# Shaping a minibinder against a Pseudomonas Arm domain

An arginine, lying in a loop beside a proline, was the landmark of this site on a Pseudomonas Arm DNA-binding domain-containing protein. More arginines and a glutamine lay on nearby strands, and a 68-residue helical minibinder was modelled against them.

Target sequence: MIDKMPTGVEMNGKQLRIWFIFNGQRCREPLEGISKVNKAAIAYADNKRRTILTEIKEGRFDYAAHFPKSPRAACSQALAALR

Starting binder: NKADLRDAREDKKGLIKAARRAKREGDRVTLQQKLNLAKNLAAYYKKRDSGVASIYAETVREIEKIRQ

This is the structural model for those sequences.
């Protein structure tokens, strides 16, 4: 029955990525290790996004642990240290 | 690479809005955090996509004006 992308899961060109709100900013991150975008890959992306949202809500989200190569990871580590 | 430019322009608007709010509220920590993020993004894209880098460089300049 699910025939469309889950919320926060999107295509950027041929790359599957997720978006989420963290520290008041929309963050968009590509998912690594996905060679073919199929239903299983989309379900994986959806589950990863849900995990991230839970970690944000609980105050334990480690940006660099999830996205070590992202330009946003260094700033998020600094923000986590201040809070 | 039109999608990356659109994303960057949206991000610029959000960063400037957050910086203005932080300035109004006297939240110097958040203001500096937004400035640092814009600087990191400008630096990251400088060697990858000059158009996107320019958008984040503009964002840095605008937030610096807000901070003054």
């Amino acid at each position: 029955m699910i025939d469309k992308m889950p919320t926060g899961v999107e295509m950027n060109g041929k790359q599957l990525r997720i978006w989420f709100i963290f520290n008041g900013q929309r963050c968009r991150e590509p998912l690594e290790g996905i060679s073919k975008v199929n239903k299983a890959a989309i379900a994986y992306a959806d589950n990863k996004r849900r995990t991230i949202l839970t970690e944000i809500k609980e105050g334990r989200f480690d940006y660099a642990a999830h996205f070590p190569k992202s330009p946003r990871a260094a700033c998020s580590q600094a923000l986590a240290a201040l809070r | 690479n039109k999608a990356d430019l659109r994303d960057a322009r949206e991000d610029k608007k959000g960063l400037i809005k957050a910086a203005r709010r932080a300035k109004r509220e006297g939240d110097r920590v958040t203001l500096q955090q937004k400035l640092n993020l814009a600087k990191n993004l400008a630096a990251y894209y400088k060697k990858r996509d000059s158009g996107v880098a320019s958008i984040y460089a503009e964002t840095v300049r605008e937030i610096e004006k807000i901070r003054q």

All structures and effects on binding were computational predictions, and none was measured.

The binder's first helix faced the target's Arg17, Gln25 and Arg28, while its second crossed the target's Pro71 and Arg72. Each candidate was built from the running best, initially the starting binder, and compared with it. Below, replaced residues belong to the binder and their contact partners to the target.

## Candidate 1: D7E/Y44M

Asp7 formed a salt bridge with Arg17 and leaned on Arg28, while Tyr44 rested against Pro71. Modelled with the target, the variant seemed a weaker binder. Its placement was uncertain, leaving the new contacts unknown. Aromatic rings stack well on proline, so losing Tyr44 may have mattered, but the replacements were not separated.

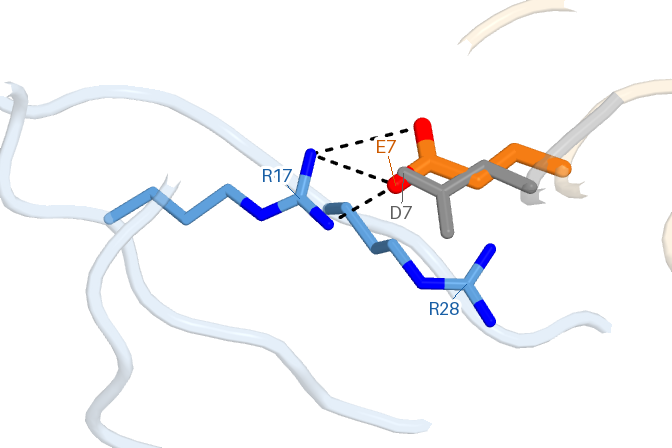
D7E near the target's Arg17 and Arg28, with the old side chain gray, the new one orange and target residues blue. Dashes in these pictures mark polar contacts in a single prediction; the text counts only contacts that most of the models share.

## Candidate 2: D4Q/D7N/L37K/L41Q

Asp4 grazed Asn12 and Asp7 paired with Arg17. In the second helix, Leu37 lay against Arg72, and Leu41 against both Pro71 and Arg72. These replacements were predicted to make the binder far less potent, and no reliable arrangement emerged. Removing two acids and two greasy side chains could have cost both charge attraction and packing.

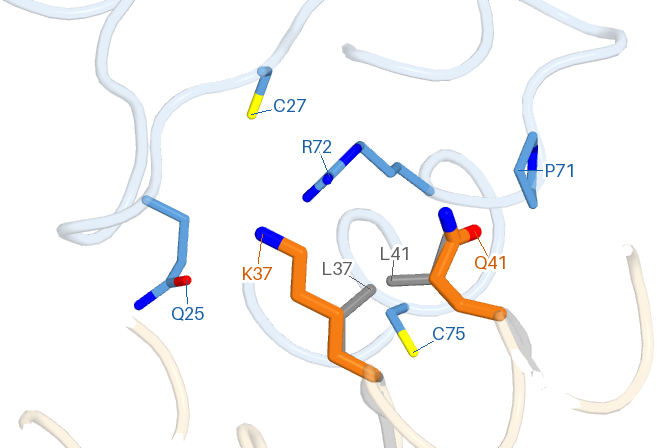
L37K and L41Q overlaid on the earlier pose, near the target's Pro71, Arg72 and Cys75.

## Candidate 3: L37R

Leu37, which packed against Arg72, was replaced alone. We expected binding to be weaker than the running best's. The model could not place the variant firmly. An arginine has a hydrocarbon stem that leucine can cover, and a second arginine probably brought repulsion to that contact.

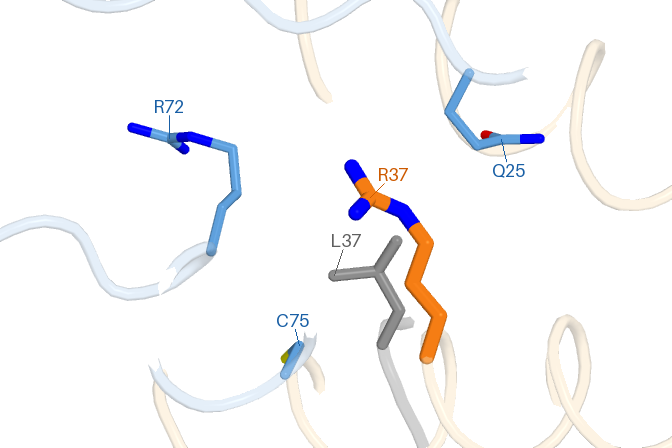
L37R beside the target's Gln25, Arg72 and Cys75.

## Candidate 4: L41R

Leu41 spanned Pro71 and Arg72. The predicted effect on affinity was strongly detrimental, with no dependable complex to inspect. This single replacement suggested that the patch needed a well-fitting nonpolar partner, even more than at position 37.

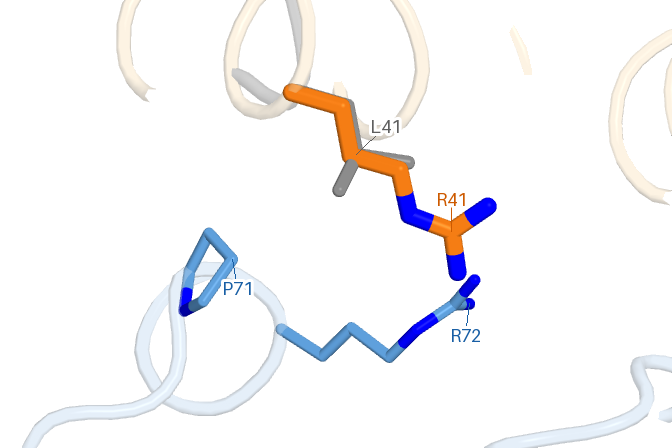
L41R overlaid on the earlier pose, beside the target's Pro71 and Arg72.

## Candidate 5: A3L/E10L/L15A/L41V

Ala3 brushed Asn12, the binder's Glu10 paired with Arg28, Leu15 touched Gln25, and Leu41 covered Pro71 and Arg72. In the modelled complex, the variant appeared to bind more weakly. Its contacts were unresolved. Shortening two leucines may have left gaps, though the lost acid could also have contributed.

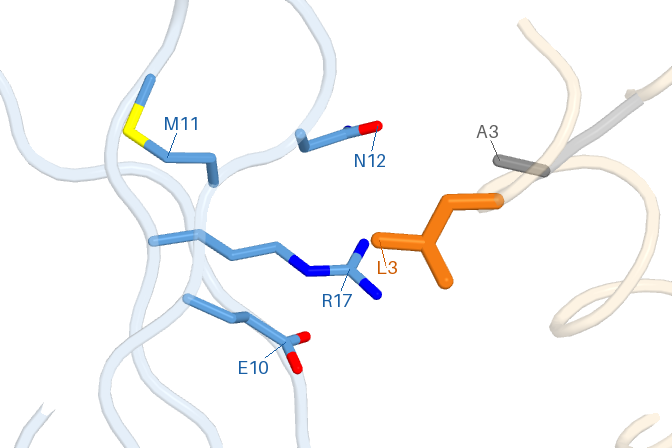
A3L near the target's Glu10, Asn12 and Arg17.

## Candidate 6: E10Q

The binder's Glu10 made a salt bridge with Arg28. Its amide counterpart was predicted to leave potency about unchanged. Gln10 hydrogen-bonded to Arg28, and the binder's Asp11 picked up a salt bridge to that arginine. A neighbouring acid apparently covered for the missing charge. The replacement was not kept.

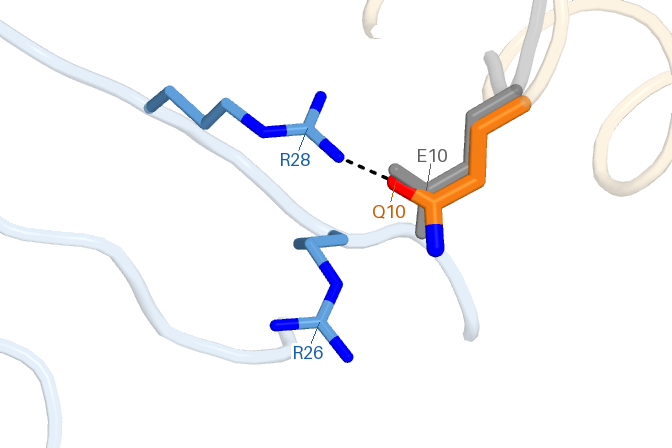
E10Q with the target's Arg26 and Arg28.

## Candidate 7: A3L

Ala3 made only glancing contact with Asn12. We expected this variant to bind on a par with the running best. Leu3 packed against Asn12 and the binder's Asp11 paired with Arg28, but the binder's Arg6 came close to the like-charged Arg17. These changes may have cancelled out, and A3L was set aside. Its neutrality pointed to the other replacements as the likelier trouble in candidate 5.

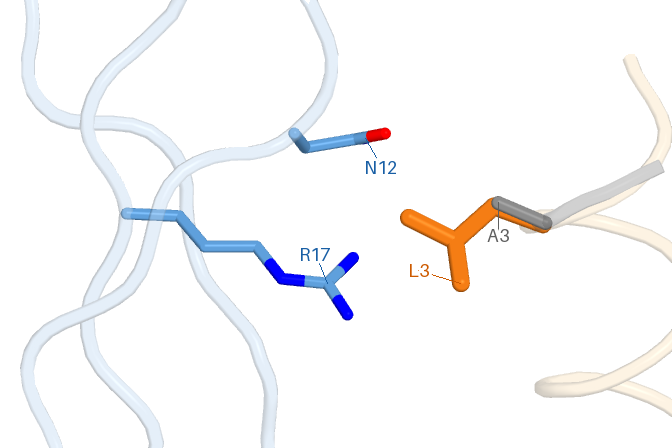
A3L with the target's Asn12 and Arg17.

## Candidate 8: D11F

Asp11 formed a salt bridge with Arg72. No appreciable effect on affinity was predicted. Phe11 packed against Gln25 and Arg72, and its backbone hydrogen-bonded to Gln25. The binder's Asp7 switched from Arg17 to Arg72 and its Tyr45 reached Pro71, while its Leu15 and Gln33 lost their packing on Gln25 and Leu79, respectively. The interface seemed to trade one set of contacts for another, and the starting binder remained the running best.

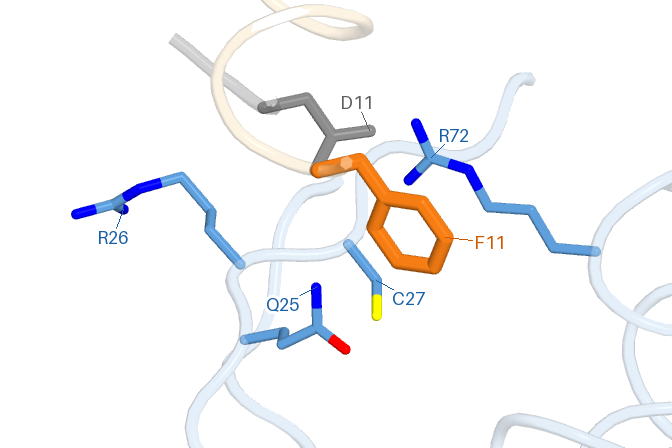
D11F among the target's Gln25, Arg26 and Arg72.

## Candidate 9: D7E/G14R/K34I/L37F

Asp7 engaged Arg17 and Arg28, Gly14 skimmed Gln25, and Leu37 rested on Arg72. Lys34 hydrogen-bonded to the backbone of Asn23 and lay along Gln25. Modelled with the target, this looked a much weaker binder, with no settled position. Arginine in place of glycine may have crowded Gln25, and isoleucine could not supply lysine's hydrogen bond, but neither was tested alone.

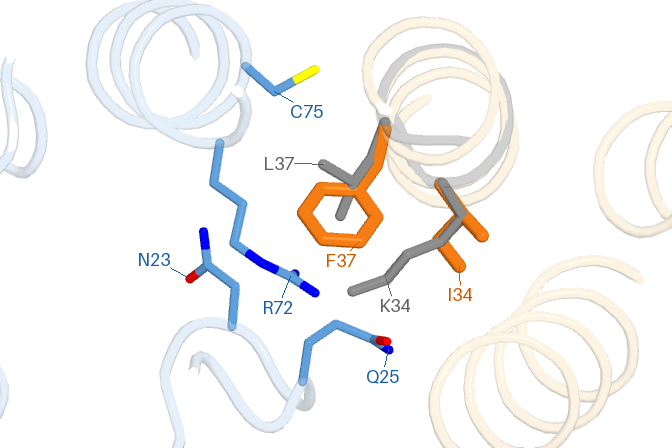
L37F and K34I overlaid on the earlier pose, near the target's Asn23, Gln25 and Arg72.

## Candidate 10: D11N/Q33L/L37Q/L41N

Asp11 paired with Arg72, Gln33 touched Leu79, and Leu37 and Leu41 covered the Pro71–Arg72 patch. The set rendered the binder far less potent in the prediction. No trustworthy geometry resulted. Turning both leucines into amides plausibly stripped the patch of its nonpolar cover, although the other replacements may have shared the blame.

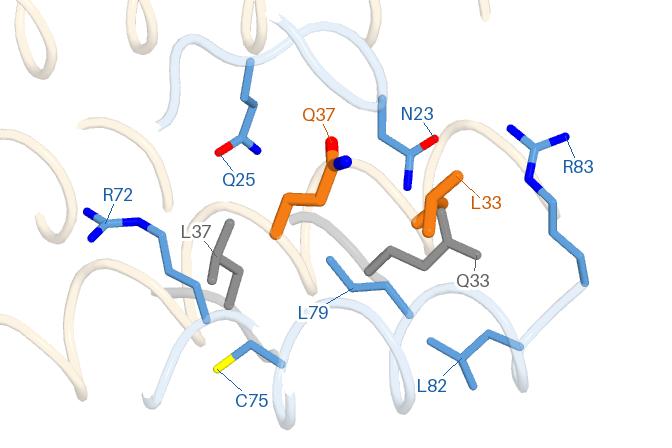
L37Q and Q33L near the target's Arg72, Cys75 and Leu79.

## Candidate 11: R6E/E10S/D11E/Q33A

Arg6 had no lasting partner. The binder's Glu10 and Asp11 paired with Arg28 and Arg72, respectively, and Gln33 met Leu79. Expected binding fell below the running best's, and the docking was ambiguous. Making the binder more negative was apparently not enough, even against so many arginines.

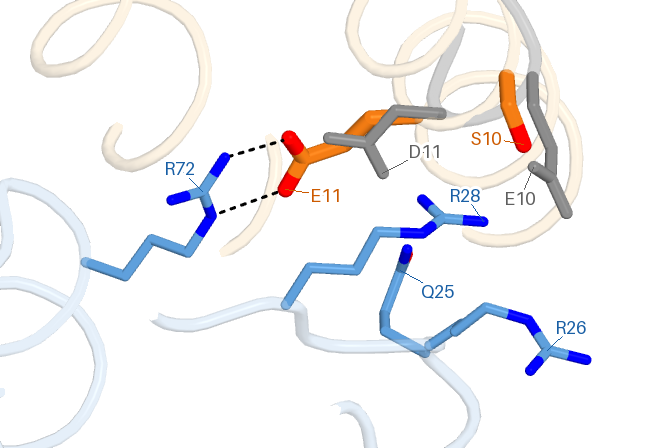
D11E and E10S near the target's Arg26, Arg28 and Arg72.

## Candidate 12: L15E/L37M/N40E/L41Y

Leu15 touched Gln25, Leu37 and Leu41 lay on the Pro71–Arg72 patch, and Asn40 brushed Pro71, Ala74 and Cys75. The computed effect on affinity was severely detrimental. The new contacts could not be assigned. Methionine and tyrosine can both pack, so their shapes may have fitted poorly, or the added acids may have been unwelcome.

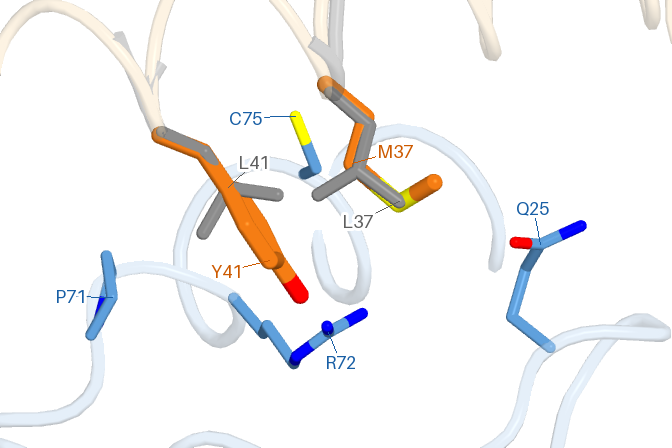
L41Y and L37M overlaid on the earlier pose, beside the target's Pro71, Arg72 and Cys75.

## Candidate 13: V29A

Val29, in the second helix, had no persistent contact with the target. The modelled variant seemed a stronger binder and became the running best. Ala29 made no steady contact either, but the binder gained three elsewhere: a backbone hydrogen bond from Gly14 to Gln25, Thr30 packing on Leu79, and a hydrogen bond from Gln33 to the backbone of Cys75. Alanine is smaller than valine and suits helices better, so it may have helped the helix settle against the target.

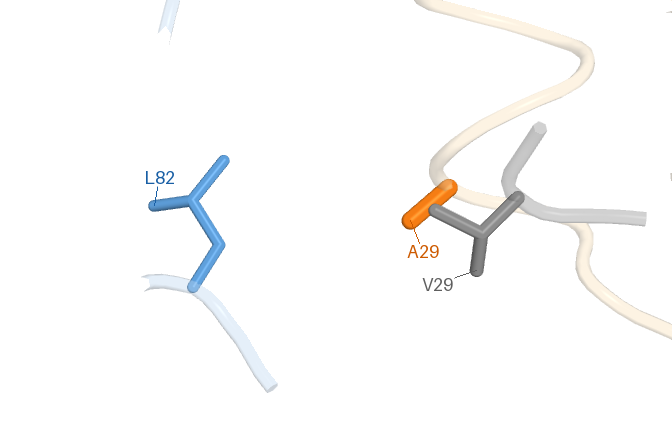
V29A near the target's Leu82.

## Candidate 14: G14S/K34V

Gly14 now made a backbone hydrogen bond with Gln25, and Lys34 bonded to the backbone of Asn23. The pair was predicted to cut potency sharply, and the binder found no clear seat. A side chain at position 14 may have obstructed the close approach, while valine lacked lysine's reach and polar tip. As in candidate 9, both positions changed together, so their roles stayed entangled.

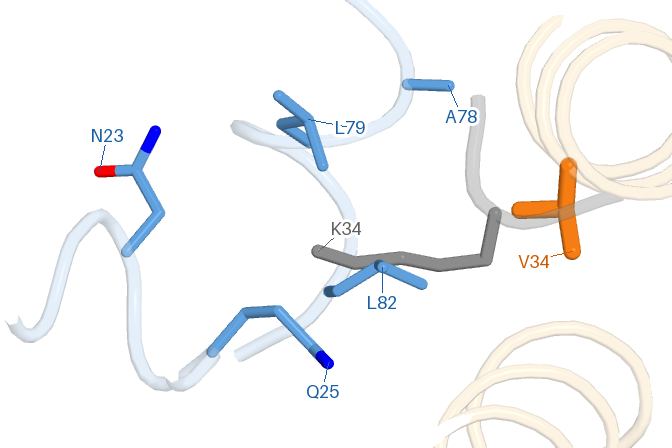
K34V near the target's Asn23, Gln25 and Leu79.

## Candidate 15: D4E/D7G/L41Q/Y44A

Asp4 lightly touched Asn12, Asp7 bridged Arg17 and Arg28, Leu41 covered Pro71 and Arg72, and Tyr44 lay on Pro71. We expected far weaker binding than the running best's. The modelled arrangement was unreliable. The variant probably suffered from losing an acid in one helix and much of the proline's cover in the other.

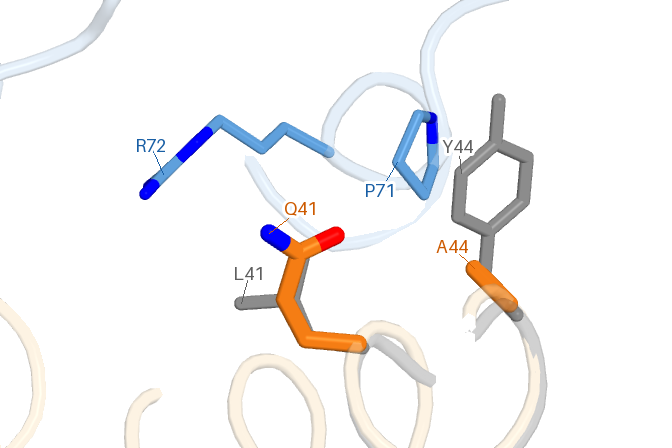
L41Q and Y44A overlaid on the earlier pose, beside the target's Pro71 and Arg72.

## Candidate 16: A3K/D7E

Ala3 had no steady partner by this point, while Asp7 held salt bridges to Arg17 and Arg28. The predicted effect on affinity was beneficial, and both replacements joined V29A in the running best. Lys3 hydrogen-bonded to Asn12, despite approaching the positive Arg17, and Glu7 kept both bridges. The binder's Glu10 lost a bridge to Arg26.

The new hydrogen bond may have helped, but neither replacement could be credited alone. Glutamate was tolerable at position 7 here, which cast more suspicion on Y44M in candidate 1.

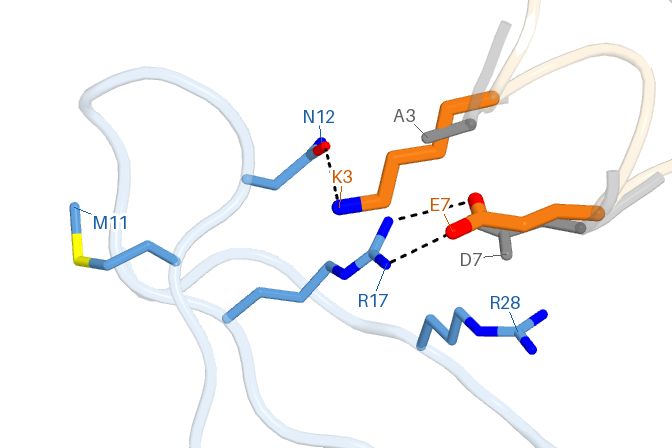
D7E and A3K with the target's Asn12, Arg17 and Arg28.

## Candidate 17: E10Q/L15R/L41V/Y56K

The binder's Glu10 paired with Arg28, Leu15 met Gln25, and Leu41 covered Pro71 and Arg72. Tyr56, in the third helix, grazed Arg72. In the model, this seemed a far weaker binder, without a well-defined interface. E10Q had been neutral earlier, so the added positive charges or the lost leucine packing were likelier causes.

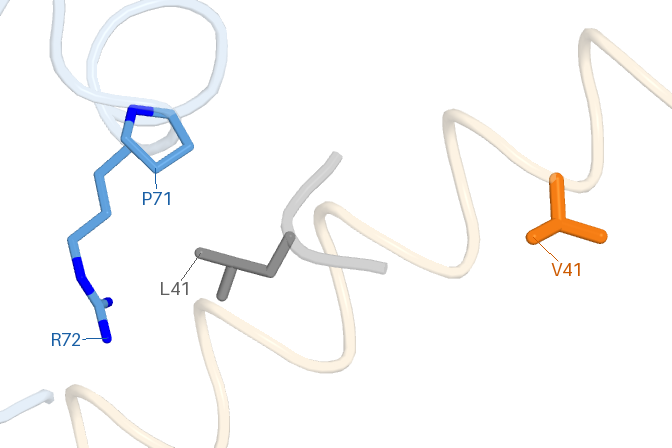
L41V overlaid on the earlier pose, beside the target's Pro71 and Arg72.

## Candidate 18: D11N

Asp11 still held its salt bridge with Arg72. Replacing it was predicted to make the binder much less potent, and no convincing complex formed. The lost charge may have mattered in this background, but uncharged phenylalanine had been tolerated in candidate 8, so the contacts did not fully explain the result.

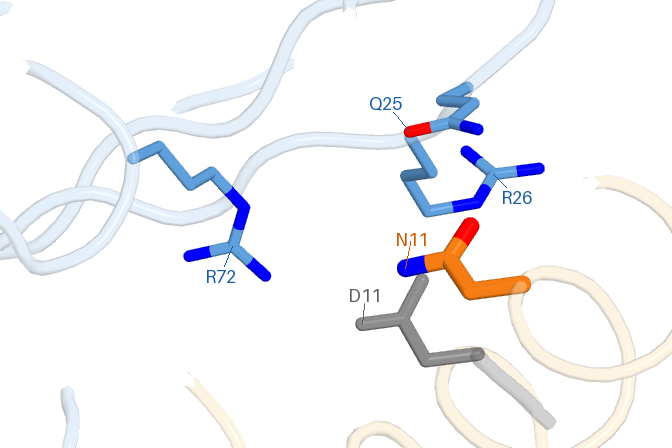
D11N near the target's Gln25, Arg26 and Arg72.

## Candidate 19: E7D/D11N/E25K/T30Y

Glu7 bridged Arg17 and Arg28, and Asp11 paired with Arg72. The binder's Glu25 and Thr30 had no steady partners in the running best. We expected this variant to bind more strongly, and all four replacements were kept.

Asp7 packed against Arg26 and Arg28, keeping the bridge to Arg28. Asn11 lay against Gln25, bonded to it through its own backbone, and also hydrogen-bonded to the backbone of Arg26. Tyr30 packed on Arg83, while Lys25 made no steady contact.

Elsewhere, the binder's Asn1 bonded to Asn12, and its Lys3 paired with the target's Glu10, exchanging proximity to Arg17 for proximity to Arg28. The binder's Gln33 and Lys34 lost their bonds to the backbones of Gln77 and Asn23. D11N, so costly alone, thus appeared acceptable within a rearranged interface, though no single replacement could claim the gain.

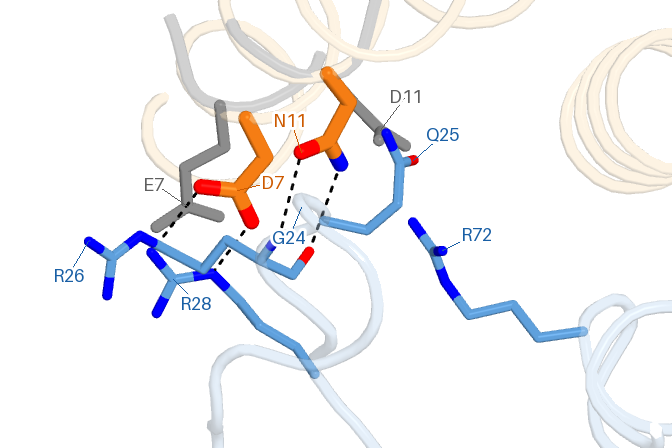
E7D and D11N near the target's Gln25, Arg26, Arg28 and Arg72, with the old binder overlaid on the new pose.

## The resulting design

Candidate 19 was the best overall, with a confidently modelled interface and far stronger predicted binding than the start. It carried A3K/D11N/E25K/V29A/T30Y, position 7 having returned to aspartate.

Final binder: NKKDLRDARENKKGLIKAARRAKRKGDRAYLQQKLNLAKNLAAYYKKRDSGVASIYAETVREIEKIRQ

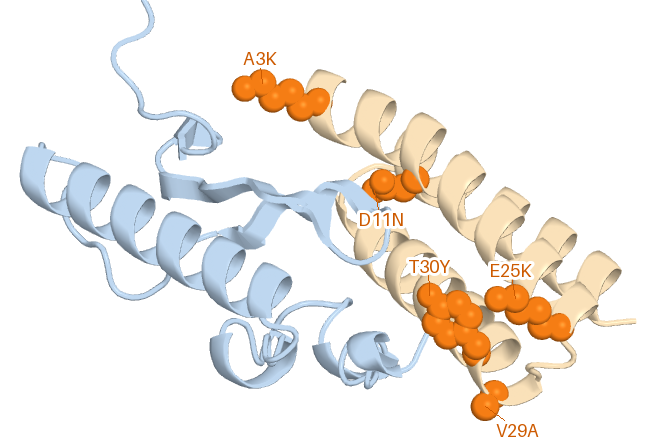
The whole final complex, with the target pale blue, the binder pale orange and side chains that differ from the start as orange spheres.

## What this target wanted

The predictions favored nonpolar cover for the target's Pro71, Arg72 and Cys75, supplied by the binder's Leu37, Leu41 and Tyr44. Every candidate altering one of these fared worse, although only the arginine replacements at 37 and 41 were tested alone.

Along the target's strands, they favored well-placed polar groups. In the final binder, Asp4 paired with Arg17, Asp7 with Arg28, and Lys3 with the target's Glu10, while Leu15 packed on Gln25. Position 7 accepted either acid, and position 10 tolerated an amide. Position 11 depended on context, with asparagine succeeding only alongside other replacements. At the edge, the binder's Asp27 and Tyr30 engaged Arg83, and alanine was preferred to valine at its position 29.

The predictions argued against positive charge at binder positions 37 and 41 and, less conclusively, against polar or smaller side chains there, replacing Leu15, or changing Gly14 and Lys34 together.